Fitting a minibinder to an anti-sigma factor antagonist

The site on this anti-sigma factor antagonist from Chloroflexota posed a problem of mixed chemistry. Leucine and isoleucine side chains lay among charged groups, hydroxyls and exposed backbone, and any partner covering such a surface has to compensate for the water it strips from the polar atoms.

Target sequence: MEIKTKQLKRVDIIELYGRVDSNSAAQLEEAFKAITSEKRFRIVVDMEHLEYISSRGLRALITALKETRRWNRGDVRLCCIPQRIKLDVFDLTGLTPLFKIYSSSVEAVGSF

Starting sequence of the 70-residue helical minibinder: MSEFERRLRRAKRRLLREVRRAKREGERSDDLFDSLDAYNALLAEGEGSPEAEEVARETREEAREINEEN

This is the structural model for those sequences.
């Protein structure tokens, strides 16, 4: 699993590559904390190359969603979710409506 | 029914029970996420098989119905 981050002027992008399993979910948590510790709360998670996400990875997303939304400071928005992950993880658990989801990183970034 | 399909359908039943509980209670517990992990691990073992694809389709539809209930 690989995580790449890009800091834009108003938005940060986290790009996920491969499998976010129980061990690598901590890296995702740390990526979110690094961003919010700098008082930046507009985050796009690009899932185009995501192959798998464990429940611990999902919890990292939910925690970040709640943290960024405190005091109306921002949001975590998703883009490029592979169809299988959307159907078998997000839709199944009822998580889909919690997030704003876009078909491209450009649209997700522009939504802020 | 194959042993694999029997295991997958048992994991599906547990998962849907936890989805229904989460909808009823308005919160998503560790039990939901544990059942999801177990279900998806089995689904991945059978990736590409007609049996796994059928169970996945059924599970998606049943979960959608639960999550859309009033």
């Amino acid at each position: 699993m690989e995580i790449k981050t890009k800091q834009l002027k108003r938005v940060d992008i986290i790009e996920l590559y491969g499998r976010v399993d129980s061990n690598s979910a901590a890296q995702l948590e740390e990526a979110f904390k690094a961003i919010t510790s700098e008082k930046r709360f507009r985050i796009v998670v690009d899932m185009e190359h995501l192959e798998y996400i464990s429940s611990r990875g999902l919890r990292a997303l939910i925690t970040a969603l709640k943290e960024t939304r405190r005091w109306n400071r921002g949001d975590v928005r998703l883009c490029c979710i592979p169809q299988r992950i959307k159907l078998d993880v997000f839709d199944l658990t009822g998580l889909t409506p919690l997030f704003k989801i876009y078909s491209s990183s450009v649209e997700a970034v522009g939504s802020f | 029914m194959s042993e694999f399909e029997r295991r997958l359908r048992r994991a599906k039943r547990r998962l849907l029970r936890e989805v229904r509980r989460a909808k009823r209670e308005g919160e998503r517990s560790d039990d939901l996420f544990d059942s999801l992990d177990a279900y998806n691990a089995l689904l991945a073992e059978g990736e590409g098989s007609p049996e796994a694809e059928e169970v996945a389709r059924e599970t998606r539809e049943e979960a959608r119905e639960i999550n859309e209930e009033n």

All structures, and all judgments of stronger, weaker or unchanged binding, were computed rather than measured. Each design was made from the best one so far, called the baseline, and compared with it.

Design 1. Arg28Phe replaced a binder loop arginine that hydrogen-bonded to the backbone of target Thr93 and Gly94 and rested against Leu95. All told, the variant was predicted to bind the target more strongly, and it became the baseline. The phenylalanine lay against target Gly94, Leu95 and Leu98. Burying this nonpolar patch under a ring was probably worth more than hydrogen bonds for which water could compete.

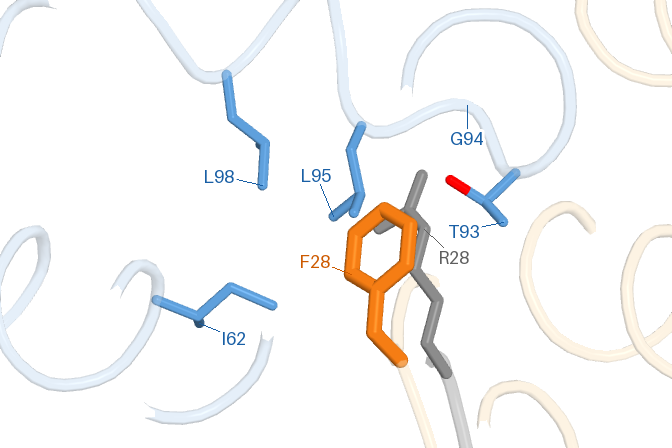
Arg28Phe, with the old side chain in gray, the new one in orange, and target Ile62, Thr93, Gly94, Leu95 and Leu98 in blue. Here and below, any dashes link polar atoms that lie close in one sampled model; a bond that most other predictions lack is treated as absent in the text.

Design 2. Leu36Glu put a carboxylate in the binder's second helix, where leucine had leaned on target Thr93. Scoring placed its predicted binding far below the baseline, and it was dropped. No reliable bound arrangement emerged, so there were no new contacts to read. A plausible cause was the cost of burying a charge without a partner.

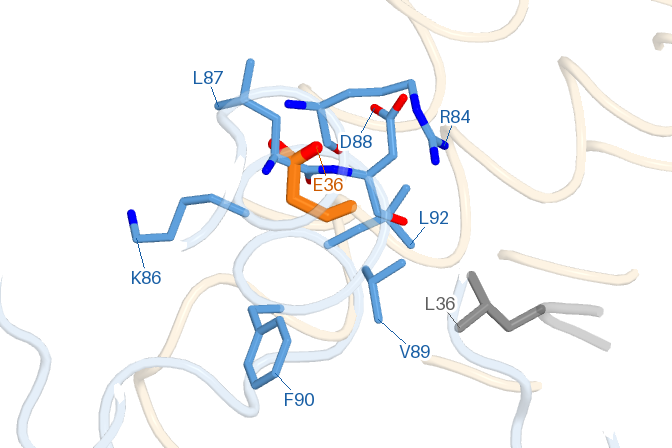
Leu36Glu, laid onto the earlier design's pose, with target residues including Leu87, Asp88, Val89 and Leu92.

Design 3. Val19Ile, Phe33Val and Thr59Met changed one residue in each binder helix. Val19 and Thr59 had only grazed target Leu92, whereas Phe33 had spread across target Ser55, Leu58, Arg59, Ile62 and Leu95. The binder bearing these mutations was predicted to stick far worse than the baseline and was set aside. It docked differently, with Ile19 on target Gly94 and Leu98, Met59 on target Thr93 and Gly94, and Val33 reaching only target Arg59. Losing the broad ring was a likely cause, though the three effects could not be separated.

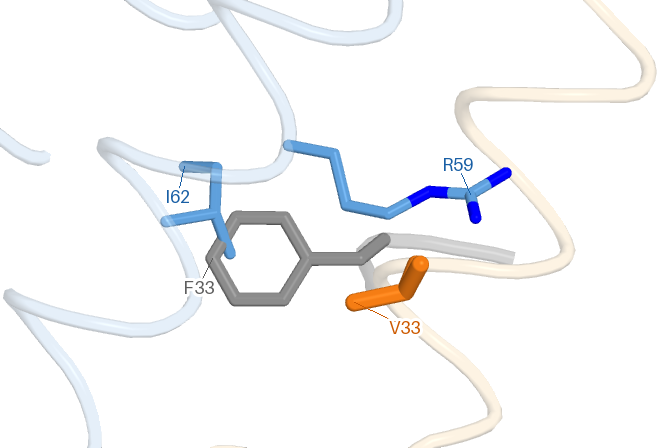
Phe33Val, with the old binder laid onto the new pose, beside target Arg59 and Ile62.

Design 4. Phe4Tyr added a hydroxyl to a first-helix residue that had no lasting contact with the target. The variant was expected to show binding on par with the baseline, which was retained. Tyrosine also stayed clear of the target, so the hydroxyl presumably had nothing there to engage.

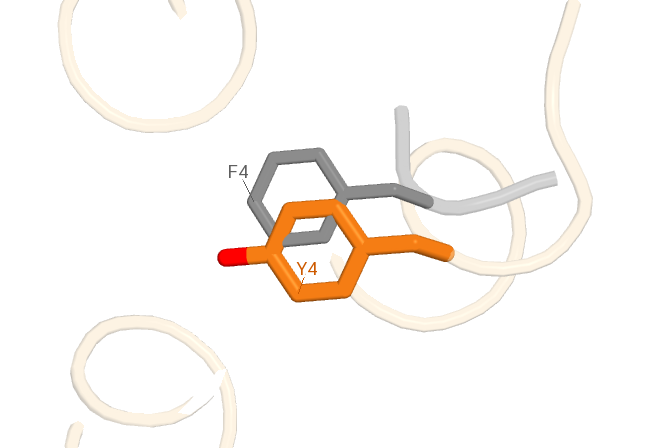
Phe4Tyr, with no target residue close enough to be drawn.

Design 5. Asn67Leu removed a third-helix amide that hydrogen-bonded to the backbone of target Asp91 and Leu92. All told, the variant was modelled as binding more strongly, and the mutation was carried forward. Leucine settled on target Gly94, whose lack of a side chain lets nonpolar groups approach closely. Elsewhere, binder Tyr39 met target Leu92, binder Asn40 hydrogen-bonded to the backbone of target Asp88, and binder Glu47 formed a salt bridge with target Arg84. The gain may therefore have reflected better seating along the interface as well as local packing.

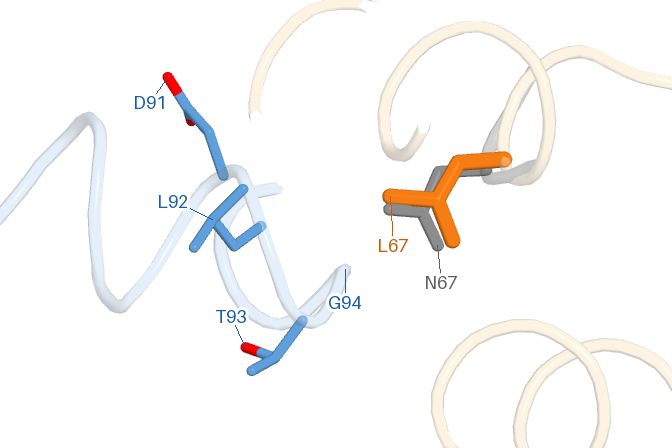
Asn67Leu beside target Asp91, Leu92, Thr93 and Gly94.

Design 6. Asn40Asp altered the second-helix amide that hydrogen-bonded to the backbone of target Asp88. Its computed binding fell below the baseline, and it was not kept. Asp40 made no lasting contact, and the links from binder Tyr39 to target Leu92 and binder Glu47 to target Arg84 disappeared. Aspartate matches asparagine in shape, but its charged side chain cannot donate a hydrogen bond, and it may also have been repelled by target Asp88.

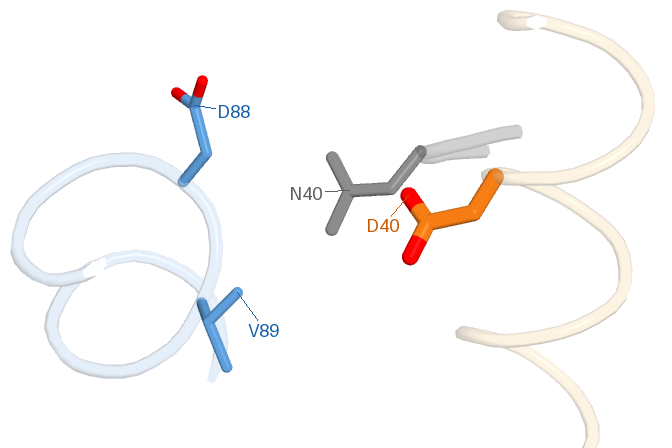
Asn40Asp beside target Asp88 and Val89.

Design 7. Phe28Gln exchanged the loop ring covering target Gly94, Leu95 and Leu98 for a polar amide. The binder bearing it was predicted to hold the target far less well, so phenylalanine stayed. Glutamine touched only target Leu95, while binder Asn40 and Glu47 lost their bonds to target Asp88 and Arg84. This supported the idea that the patch rewarded a broad nonpolar surface.

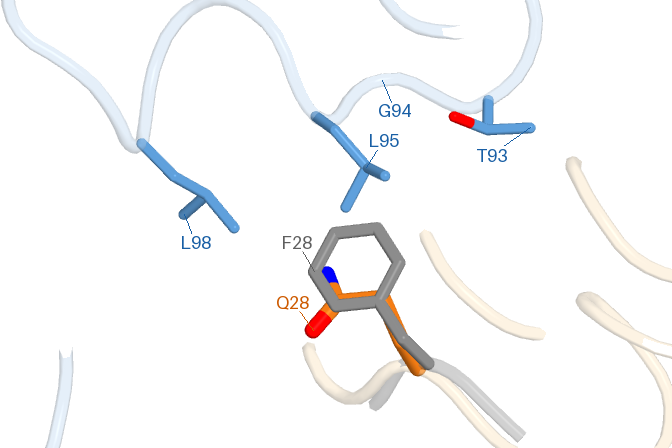
Phe28Gln beside target Thr93, Gly94, Leu95 and Leu98.

Design 8. Tyr39Val shortened a second-helix side chain that lay against target Leu92. The variant was expected to show much weaker binding than the baseline and was discarded. Valine scarcely reached Leu92, and the binder shifted. Its Phe28 left target Gly94, its Leu32 left target Thr93, and its Asp37 lost a hydrogen bond to the backbone of target Ser55. New contacts, including a salt bridge from binder Asp34 to target Arg56, evidently did not compensate. Tyrosine may have propped the helix in position, and valine is also a relatively poor helix former.

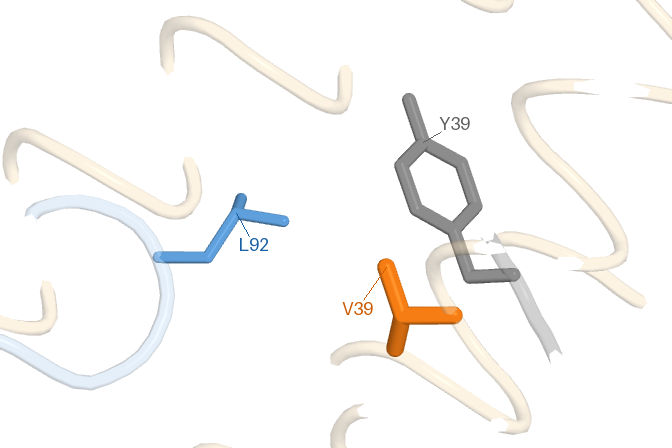
Tyr39Val beside target Leu92.

Design 9. Phe33Ser, Tyr39Ile and Leu67Phe were made together. Phe33 had covered target Ser55, Leu58, Arg59 and Ile62, Tyr39 had touched target Leu92, and Leu67 had sat on target Gly94. Overall, the variant was predicted to bind more weakly, and the baseline stood. In a shifted pose, Ser33 hydrogen-bonded to target Ser55, Ile39 only brushed target Leu92, and Phe67 met target Gly94 and Leu95. Binder Phe28 slid off target Gly94 and Leu98. Removing two rings from the second helix probably cost packing, although no single mutation could be blamed.

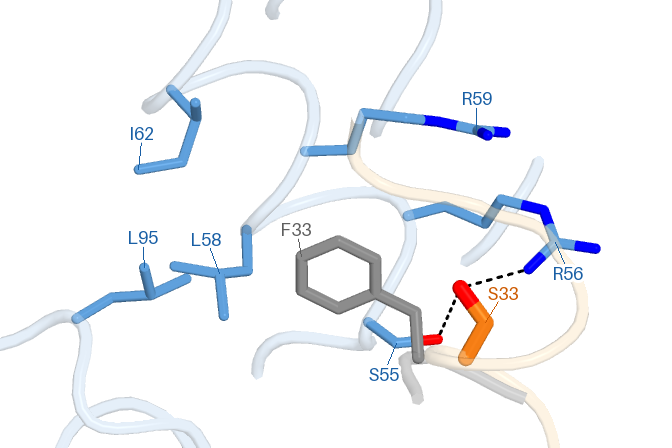
Phe33Ser with target residues including Ser55, Leu58, Arg59 and Ile62.

Design 10. Phe28Pro placed a small, rigid ring in the binder loop where phenylalanine spanned target Gly94, Leu95 and Leu98. Scoring put its predicted binding below the baseline, and it was rejected. Proline reached only target Leu95, and the bonds from binder Asn40 and Glu47 to the target were again lost. The setback was smaller than with glutamine, perhaps because proline, though too short to cover the patch, was at least nonpolar.

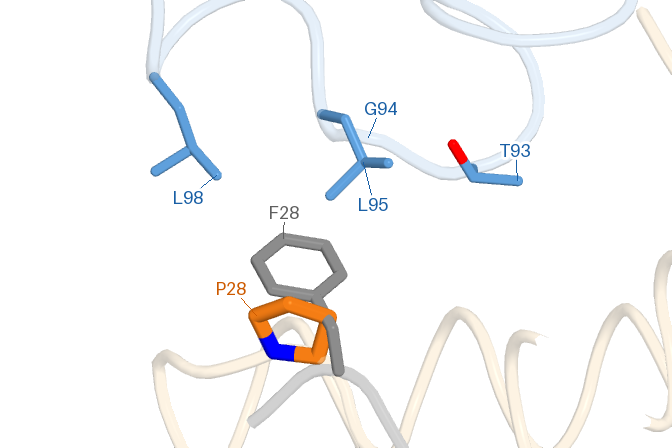
Phe28Pro beside target Thr93, Gly94, Leu95 and Leu98.

Design 11. Arg14Ile, Asn40Asp and Glu47Lys each changed a charge. Arg14, in the first helix, had no stable target contact, Asn40 bonded to the backbone of target Asp88, and the loop residue Glu47 paired with target Arg84. The binder bearing all three was modelled as sticking worse than the baseline and went no further. None of the new side chains held on to the target, and binder Tyr39 and Thr59 left target Leu92. Asn40Asp had already been unfavorable alone and might have sufficed here, so any added cost of breaking the salt bridge remained unknown.

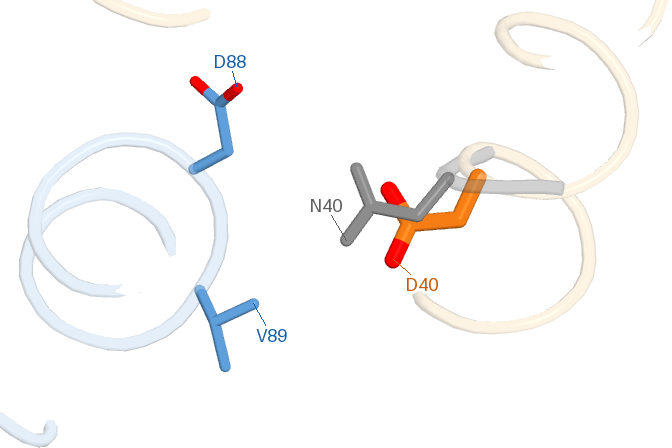
Asn40Asp in the triple variant, beside target Asp88 and Val89.

Design 12. Asn40Gln added one methylene to the side chain that bonded to the backbone of target Asp88. The variant was expected to show stronger binding, and it became the baseline. Glutamine kept the same hydrogen bond, while binder Leu32 lost contact with target Thr93. The longer amide may have reached its partner more comfortably, but the contacts did not explain the gain.

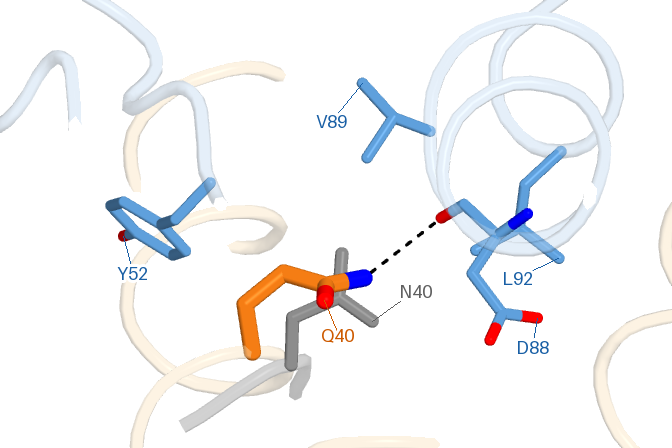
Asn40Gln beside target Tyr52, Asp88, Val89 and Leu92.

Design 13. Arg64Lys swapped one positive residue for another at a third-helix position with no persistent target contact. All told, the variant was predicted to bind no differently, and arginine was kept. Lysine found no partner on the target either, consistent with a conservative change outside the interface.

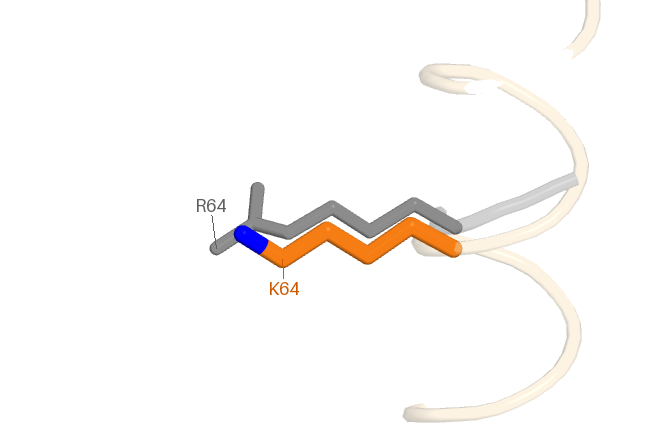
Arg64Lys, with no target residue near enough to appear.

Design 14. Ala38Val enlarged a second-helix residue that did not engage the target. Its computed binding came out level with the baseline, which stayed unchanged. Valine likewise made no lasting contact. Successive residues in a helix point about 100 degrees apart, which probably explained why valine was tolerated here but not at binder position 39.

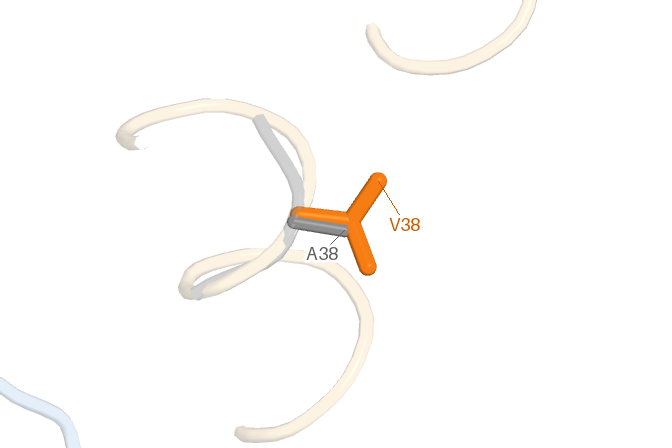
Ala38Val, with no target residue within drawing distance.

Design 15. Gln40Arg put a longer, positive side chain in place of the amide bonded to the backbone of target Asp88. The binder bearing it was predicted to stick about as well as the baseline, so glutamine remained. Arginine lay against target Tyr52 and hydrogen-bonded to the backbone of Ile53. Meanwhile, binder Asp37 lost its packing and backbone bond to target Ser55, and binder Tyr39 left target Leu92. The gains and losses apparently cancelled.

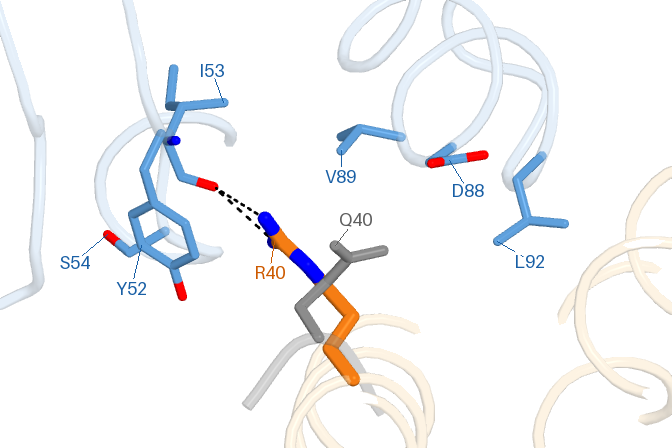
Gln40Arg with target residues including Tyr52, Ile53, Asp88 and Val89.

Design 16. Phe4Tyr and Leu15Val in the first helix were combined with Ala44Ile in the second. Of the old residues, only Leu15 had a steady contact, with target Leu92. The variant was expected to show stronger binding than the baseline, and all three mutations were kept. Val15 still touched target Leu92, Ile44 reached target Tyr52, and binder Leu32 returned to target Thr93. Binder Gln40 also met Tyr52 and moved its hydrogen bond from the backbone of target Asp88 to that of Ile53. Packing around the target's tyrosine was a plausible source of the gain. Phe4Tyr alone had been neutral, but the other two mutations were never separated.

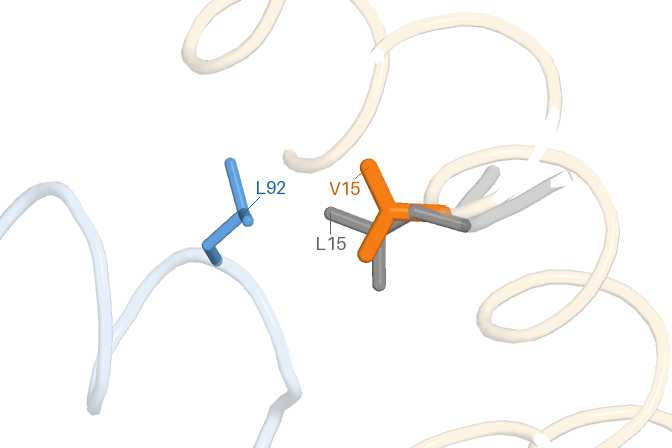
Leu15Val beside target Leu92.

Design 17. Val19Tyr, Phe33His and Asp37Tyr introduced three new rings. Val19 had skimmed target Leu92 and Thr93, Phe33 had covered target Ser55, Leu58, Arg59 and Ile62, and Asp37 had hydrogen-bonded to both the backbone and side chain of target Ser55. All told, the variant was predicted to bind far more weakly, and it was dropped. It gave no dependable pose from which to read contacts. Crowding by the tyrosines, the greater polarity of histidine and removal of the carboxylate were all possible causes.

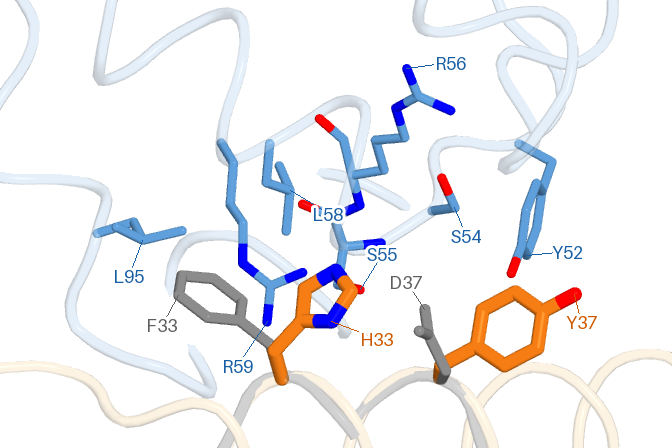
Phe33His and Asp37Tyr, laid onto the earlier design's pose, with target residues including Tyr52, Ser55, Leu58 and Arg59.

The best overall was design 16, carrying Phe4Tyr, Leu15Val, Arg28Phe, Asn40Gln, Ala44Ile and Asn67Leu. Its predicted binding was far stronger than that of the starting design, and its interface was modelled with confidence.

Final sequence: MSEYERRLRRAKRRVLREVRRAKREGEFSDDLFDSLDAYQALLIEGEGSPEAEEVARETREEAREILEEN

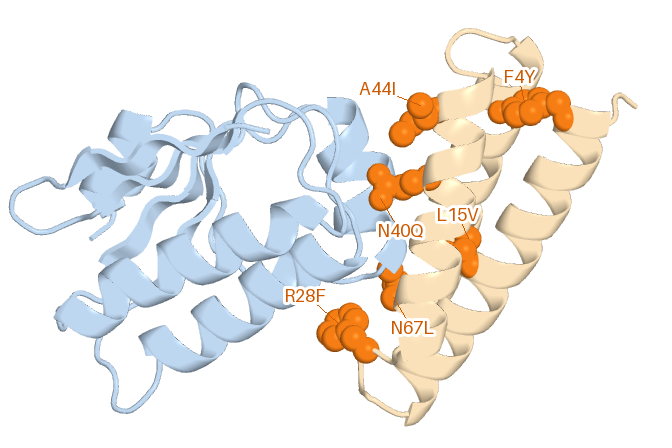
The final complex, with the target in pale blue, the binder in pale orange and the side chains that differ from the start as orange spheres.

For this target, the predictions favored broad nonpolar coverage. Binder Phe28 covered target Gly94, Leu95 and Leu98, and binder Phe33 covered the target helix around Leu58 and Ile62, although it was only ever mutated in combination. Leucines at binder positions 32, 36 and 67 lay over target Thr93 and Gly94, binder Val15, Thr59 and Ala63 gathered around target Leu92, and binder Ile44 met target Tyr52. Tyrosine was preferred to valine at binder position 39, even though it was not among the final contacts.

The favored design also gave its polar groups matching partners. Binder Asp30 and Arg60 paired with target Arg59 and Asp88, respectively, and binder Asp37 hydrogen-bonded to target Ser55. Binder position 40 did best with a long hydrogen-bond donor, glutamine or arginine, that could reach the target's backbone. The predictions argued against acidic residues at binder positions 36 and 40 and against smaller or more polar replacements for the interface rings, while conservative single changes away from the interface made little difference.